# Mutating an antibody Fv against an HTH hxlR-type protein

Our target was a bacterial HTH hxlR-type domain-containing protein.

Target sequence: MTKKISNSEKLFHCPVEATLSQIGGKYKMIILCHLIHDGTLRYNELQKYIPQATAKMLTQQLKELEHDGIIHRKVYPVVPPKTEYSLTERGKTLTDIIHSMRDWGRKYMAGSFEE

Starting Fv, with heavy (H:) and light (L:) chains each numbered sequentially: VH: EVQLVESGGGLVQPGGSLRLSCAASGFTLSSYRMHWVRQAPGKGLEWVAAIYSNDGETYYADSVKGRFTISADTSKNTAYLQMNSLRAEDTAVYYCSRSKNGTRLDVWGQGTLVTVSS VL: DIQMTQSPSSLSASVGDRVTITCRASQDIYAFLAWYQQKPGKAPKLLIYSADYLQSGVPSRFSGSRSGTDFTLTISSLQPEDFATYYCQQYYSYPYTFGQGTKVEIK

Modelled complex:
Amino acid sequence: MTKKISNSEKLFHCPVEATLSQIGGKYKMIILCHLIHDGTLRYNELQKYIPQATAKMLTQQLKELEHDGIIHRKVYPVVPPKTEYSLTERGKTLTDIIHSMRDWGRKYMAGSFEE
Amino acid sequence: EVQLVESGGGLVQPGGSLRLSCAASGFTLSSYRMHWVRQAPGKGLEWVAAIYSNDGETYYADSVKGRFTISADTSKNTAYLQMNSLRAEDTAVYYCSRSKNGTRLDVWGQGTLVTVSS
Amino acid sequence: DIQMTQSPSSLSASVGDRVTITCRASQDIYAFLAWYQQKPGKAPKLLIYSADYLQSGVPSRFSGSRSGTDFTLTISSLQPEDFATYYCQQYYSYPYTFGQGTKVEIK
């Protein structure tokens, strides 16, 4: 008897909830915005772009994005270690979501951000 | 000042070889992908090749695969395009440019002319 | 390979005109598209990246937009220095590809 593999204990109430399980988080969408628009970034470049994030929080959110297959992490074995982050194919599919958020911010929060 | 300067262009016979250089200043190659883009006289832009010196990944347009080799020497902060088995259709101005991975070509050199003619 | 089809191939316009150039990708490239300006005898210059982000130092009369696989470069009020050839370029995947160009000429 072949047992089916069910994801029932991981089923989300709706597609938005499912999406948020992978890109929800205080800095994840901000990280993705920079990777979409600025390309491959080193860890310290991301810190510079998101100075309000603690190193622990930034590292945790990057690890979660990597685990979910949204970003790719490459470590160069030098001292100190150089770590680069880039979008995966899956991560690139989030571009429309990022642009919609940005467009809303441009329209309704003009003057609240640096250009 | 960020700058790219190409050199090595000239006249060469069909079947010949030529090596182009792209000297970078104001930034390190390891932070960027380096590209060659060419433009035949009176024609549009054609992307040719790219390299990321950090991992040595290279990419080529189908029209040059097997004949051209892109490389980089980070100690000289210089990218190269080795062009072998040249054909008349390779005649163009060759531009060097840079990008961060997955993004735009933000800085360009002024180009070097390669003419392939008998 | 991803083909980029630009239209028109040329246009004539007067200073002050609103100019629109379009570019269509042969497949979804999301927003991984740039626009370049090239004047005769000069290297291309980046204007727009990520479909609608203005490159630093480029005048705000330039803008970009995207609808699906259709991309548009707009010059809201054409200036004398804007007479040039414009190229779109996808950077979604290798090989990177350019549109064939749109020449903007003085009417």

Every structure and binding outcome here was predicted by computation, not measured.

## L:A31S/L:D52Q

Our first mutant, L:A31S/L:D52Q, was strongly disfavored by the calculation. In CDR-L1, L:Ala31 had grazed the target's Thr95 and His99 (target residues carry no prefix), while L:Asp52 in CDR-L2 had formed a salt bridge with Arg102. Glutamine removed that charge, but the mutant had no reliable pose, and we could not single out either mutation. The starting design remained the parent sequence.

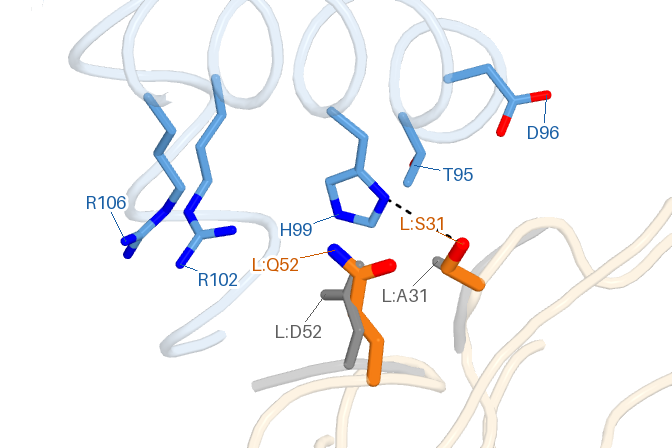
L:A31S/L:D52Q near the target's Thr95, His99 and Arg102, with old side chains gray, new ones orange and target residues blue. Here and below, any dashes link polar atoms that lie close in one sampled model; the text goes by what most predictions agree on, which may be fewer bonds.

## H:T103L

The calculation disfavored H:T103L, in CDR-H3. Threonine had only brushed His37, Asp38 and Gly39, whereas leucine packed against Asp38 and Gly39. So why would more contact not help? Perhaps a larger, greasy side chain suited this polar helix end poorly. We kept threonine.

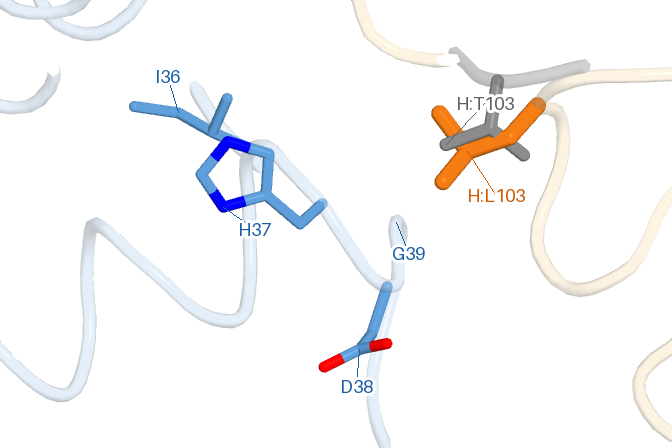
H:T103L beside the target's His37, Asp38 and Gly39.

## H:L29S

H:L29S was neither favored nor disfavored. Neither leucine nor serine made lasting contact with the target from this CDR-H1 position. Elsewhere, L:Tyr53 lost its hydrogen bond to His37, at no apparent cost. The parent sequence stood.

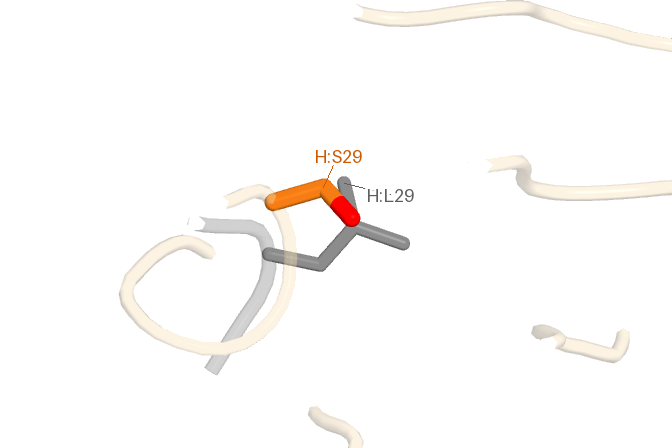
H:L29S, with no target residue near enough to draw.

## H:D55S/L:S50R

Next came H:D55S/L:S50R, which the calculation strongly disfavored. H:Asp55 in CDR-H2 had been salt-bridged to Lys74, and L:Ser50 in CDR-L2 had sat lightly against Ile36, His37 and His99. Serine gave up the charge pairing, and arginine may have been too bulky for its niche. With no trustworthy pose, both ideas remained guesses, and we dropped the pair.

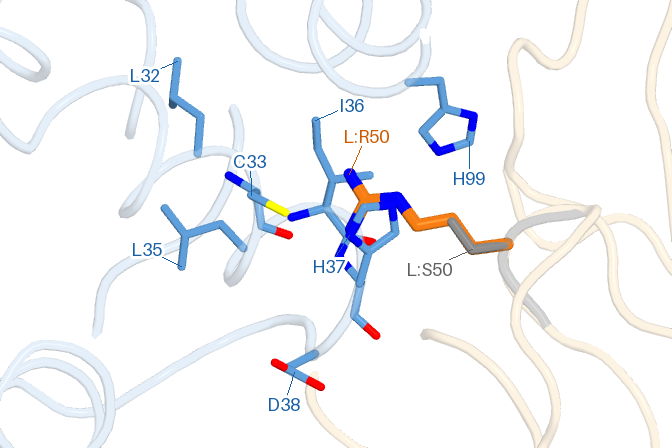
L:S50R laid onto the parent's pose, near the target's Ile36, His37 and His99.

## H:N54T/L:D52N

H:N54T/L:D52N was heavily disfavored by the calculation. In CDR-H2, H:Asn54 had rested on Tyr76 and hydrogen-bonded to Glu84, and L:Asp52 had paired with Arg102. The mutant shortened the first side chain and neutralized the second, and it could not be placed with confidence. Again the cause was unresolved, and we kept neither mutation.

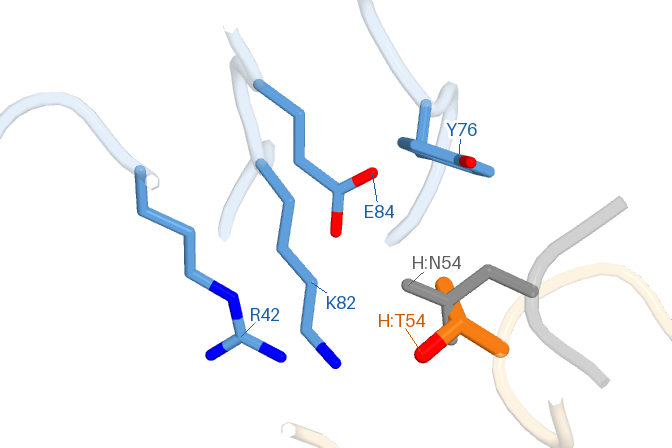
H:N54T near the target's Tyr76, Lys82 and Glu84.

## H:N101E/L:Y49F

The calculation favored H:N101E/L:Y49F. In CDR-H3, H:Asn101 had packed against Thr40 and bonded to it backbone to backbone. Glutamate preserved that link and added another backbone hydrogen bond to Thr40. In the framework, L:Tyr49 had skimmed His37, and phenylalanine, lacking the hydroxyl, settled against it.

Around them, H:Ser30 gained a backbone hydrogen bond to Lys82 and H:Thr103 packed on Gly39, while the bonds from H:Asn54 to Glu84 and L:Tyr53 to His37 disappeared. Either mutation could have supplied the benefit, and both entered the parent sequence.

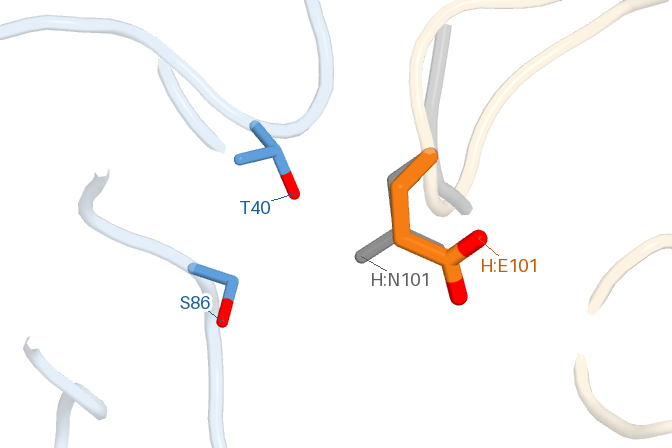
H:N101E beside the target's Thr40 and Ser86.

## H:N54F/H:K100T

H:N54F/H:K100T came out disfavored by the calculation. H:Asn54 had by now been lying on Tyr76 and hydrogen-bonding to Lys82; phenylalanine spread across Tyr76, Val78 and Lys82. In CDR-H3, H:Lys100 had formed a salt bridge with Glu45, which threonine traded for a hydrogen bond to the Asp38 backbone. H:Glu101 also lost its added bond to Thr40. Weaker anchoring of CDR-H3 may have outweighed the new packing, though we could not separate the mutations. Neither was kept.

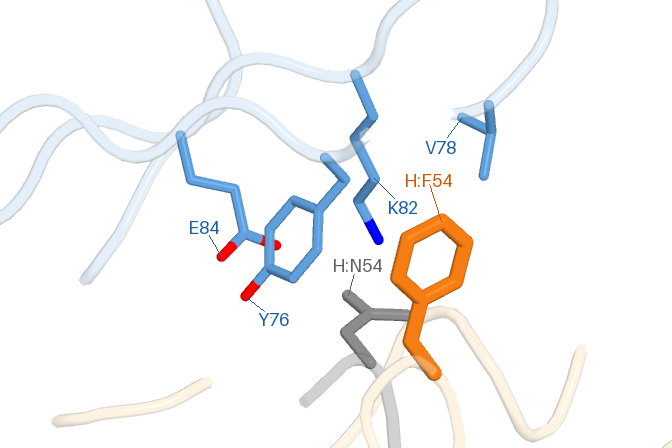
H:N54F among the target's Tyr76, Val78, Lys82 and Glu84.

## H:N54I

On its own, H:N54I was favored by the calculation. Isoleucine kept the contact with Tyr76 and replaced asparagine's hydrogen bond to Lys82 with packing. An aromatic ring and a lysine's hydrocarbon stem plausibly welcomed a nonpolar neighbor.

The light chain's contacts shifted too: L:Tyr30 exchanged Thr95 for Lys92, L:Tyr92 lost a backbone hydrogen bond to Lys92, and L:Asp52 came close to the like-charged Asp103. This mutant became the parent sequence.

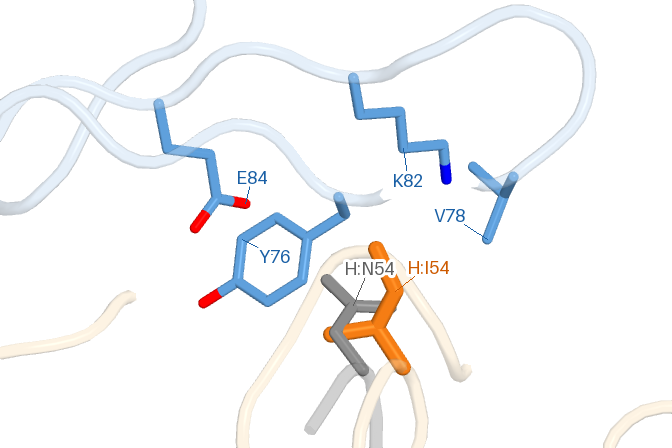
H:N54I among the target's Tyr76, Val78, Lys82 and Glu84.

## L:Y30I

The calculation was indifferent to L:Y30I, in CDR-L1. Tyrosine had lain against Lys92 and Thr93, and isoleucine lay against Lys92 and Thr95. Meanwhile L:Ser50 and L:Tyr53 picked up contacts with His99. This stretch of helix apparently accepted aliphatic packing as readily as a ring. Tyrosine stayed.

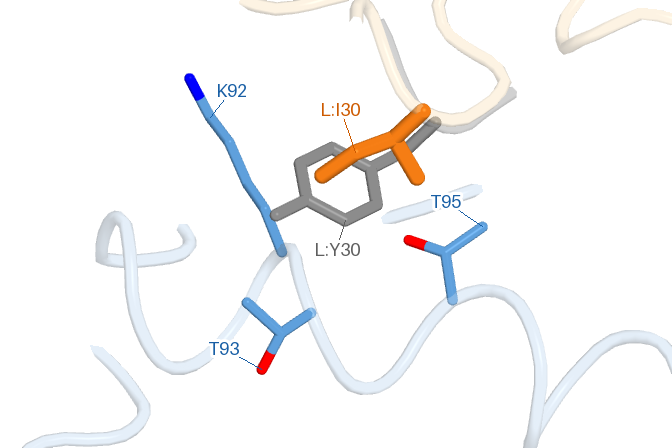
L:Y30I against the target's Lys92, Thr93 and Thr95.

## L:Y53R/L:Y92G

The pair L:Y53R/L:Y92G was disfavored by the calculation. In CDR-L2, arginine maintained tyrosine's packing on His37 and added a hydrogen bond to it. In CDR-L3, L:Tyr92 had hydrogen-bonded to Glu89 and packed on Lys92, whereas glycine offered only a backbone hydrogen bond to Lys92. Losing that side chain may have hurt, as might placing a positive charge near Arg102 and Arg106. We discarded both.

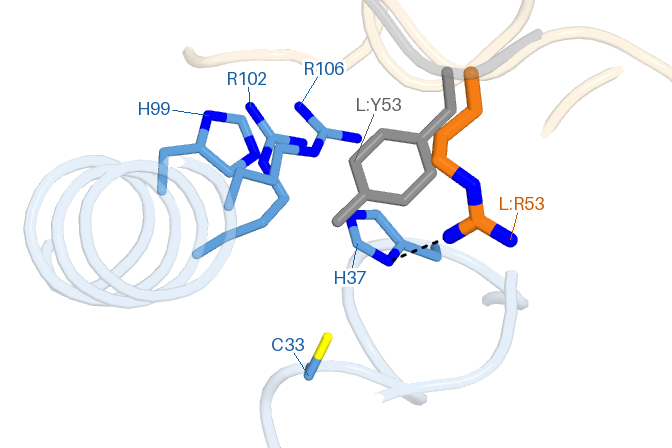
L:Y53R near the target's His37, His99, Arg102 and Arg106.

## H:R104T

With H:R104T, the calculation disfavored the mutant. From CDR-H3, arginine had donated a hydrogen bond to the His37 backbone. Threonine made no persistent contact, and H:Thr103 came away from Gly39. Arginine's reach probably helped hold the loop against the helix end, so it stayed.

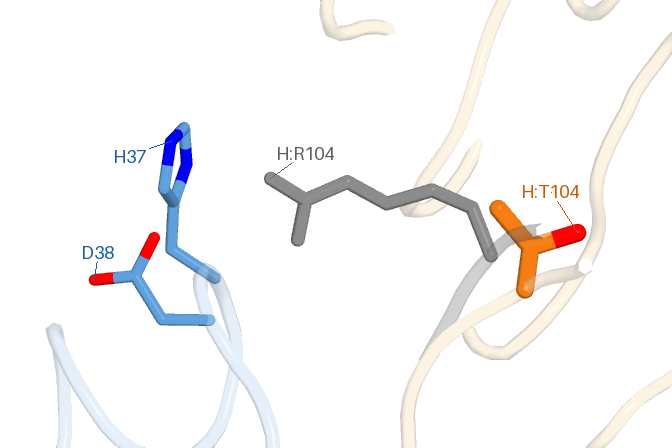
H:R104T near the target's His37 and Asp38.

## H:E101K

Reversing a charge with H:E101K was disfavored by the calculation. Lysine retained the backbone-to-backbone link with Thr40 but lost glutamate's additional hydrogen bond, and H:Tyr52 stopped packing on Tyr76. The side chain evidently mattered, perhaps because a carboxylate can accept hydrogen bonds and lysine's ammonium group cannot. We kept glutamate.

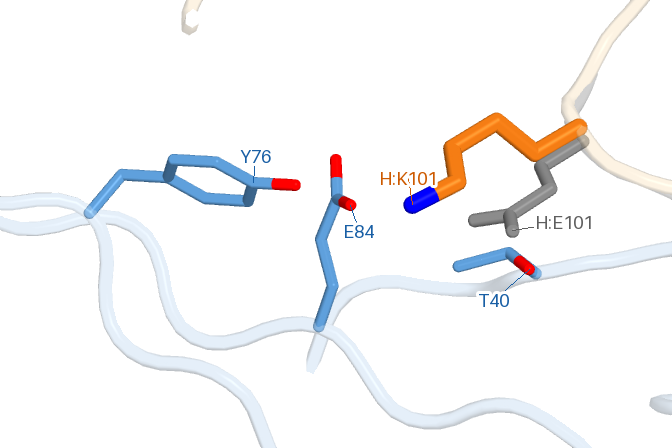
H:E101K near the target's Thr40, Tyr76 and Glu84.

## H:K100R/L:D52I

H:K100R/L:D52I left the calculation with no preference. Arginine preserved lysine's salt bridge with Glu45 and added a hydrogen bond to the Thr40 backbone. Isoleucine gave up aspartate's bridge to Arg102, escaped the repulsion from Asp103, and packed on His99 and Arg102. Elsewhere, L:Ser50 and L:Tyr53 engaged His99, while H:Ile54 let go of Lys82.

Gains and losses may have canceled. Notice that the Arg102 bridge was dispensable here, which cautioned us against blaming the earlier L:Asp52 mutants on charge alone. The parent sequence was unchanged.

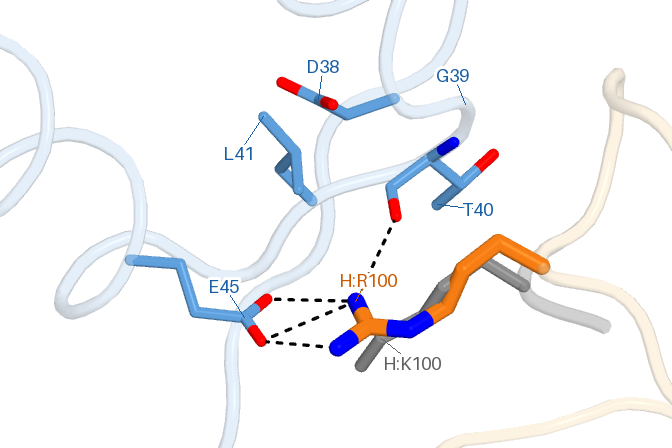
H:K100R near the target's Asp38, Thr40 and Glu45.

## L:Y53D

L:Y53D was neither favored nor disfavored by the calculation. Tyrosine had packed on His37; aspartate hydrogen-bonded to it and formed salt bridges with Arg102 and Arg106. That looked attractive, but exposed charge pairs compete with water, and the ring's packing was gone. We retained tyrosine.

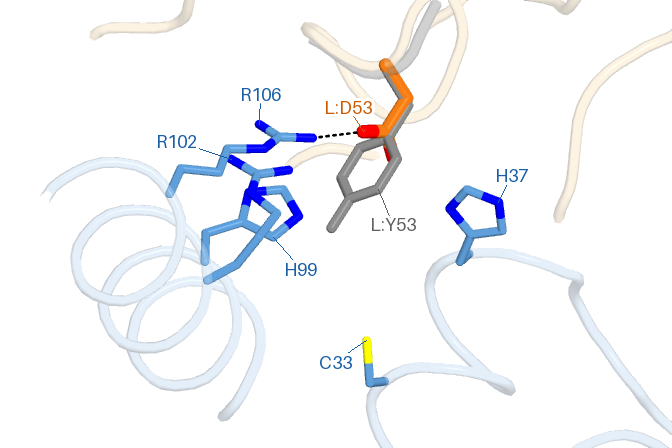
L:Y53D near the target's His37, Arg102 and Arg106.

## L:Y53W

The calculation favored L:Y53W. Where tyrosine had packed only on His37, tryptophan covered His37, His99 and Arg102, and L:Ser50 gained a hydrogen bond to His99. The broad indole ring probably suited the flat faces of histidine and arginine. We carried it forward.

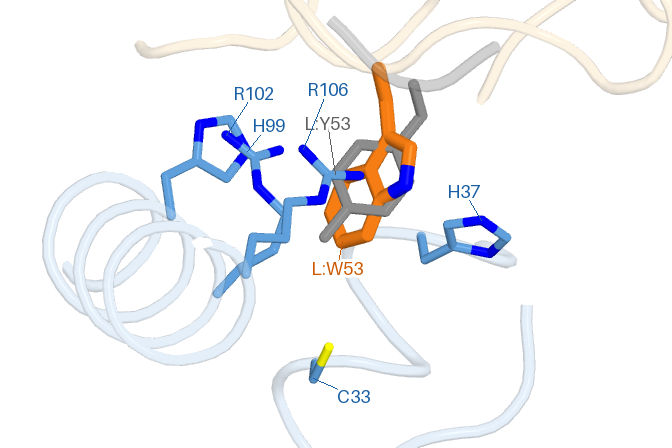
L:Y53W among the target's His37, His99 and Arg102.

## What this target wanted

That mutant was our best overall, combining H:N54I, H:N101E, L:Y49F and L:Y53W. The calculation strongly favored it over the starting design and modelled its interface with confidence.

Final sequence: VH: EVQLVESGGGLVQPGGSLRLSCAASGFTLSSYRMHWVRQAPGKGLEWVAAIYSIDGETYYADSVKGRFTISADTSKNTAYLQMNSLRAEDTAVYYCSRSKEGTRLDVWGQGTLVTVSS VL: DIQMTQSPSSLSASVGDRVTITCRASQDIYAFLAWYQQKPGKAPKLLIFSADWLQSGVPSRFSGSRSGTDFTLTISSLQPEDFATYYCQQYYSYPYTFGQGTKVEIK

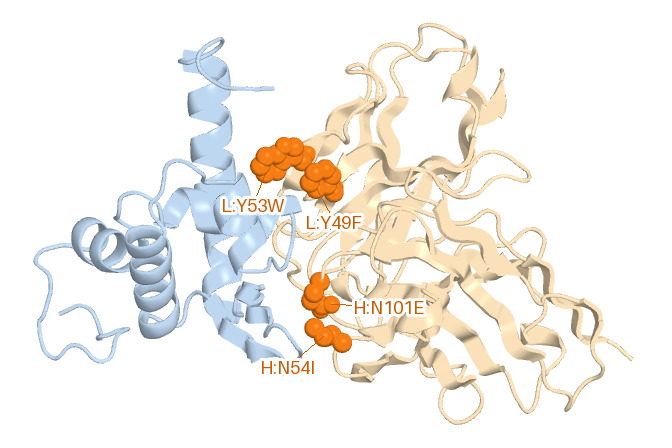
The final complex, with the target pale blue, the binder pale orange and side chains differing from the start as orange spheres.

So what did the predictions favor? The clearest preferences were for packing: a broad aromatic at L:53 over His37, His99 and Arg102, with L:Phe49 alongside, and a branched nonpolar side chain at H:54 against Tyr76, Val78 and Lys82. In CDR-H3, they favored glutamate over lysine at H:101 by Thr40, modest threonine at H:103, and arginine's reach at H:104. Lysine or arginine at H:100 paired with Glu45.

Other contacts supported the final model without being tested alone. H:Asp55 paired with Lys74, H:Arg33 with Glu84, L:Arg66 with Asp96 and L:Asp52 with Arg102. H:Tyr52 bonded to Arg42 and Glu84, and L:Tyr92 to Glu89, while L:Tyr30 and L:Phe32 covered Lys92.

The predictions argued against leucine at H:103, lysine at H:101 and a short side chain at H:104. Less certainly, since these came in pairs, they warned against bulk at L:50, neutral polar residues at L:52, and giving up H:Asp55, the charge at H:100 or L:Tyr92. At L:53, they favored covering the target's basic patch with a large ring over matching its charge.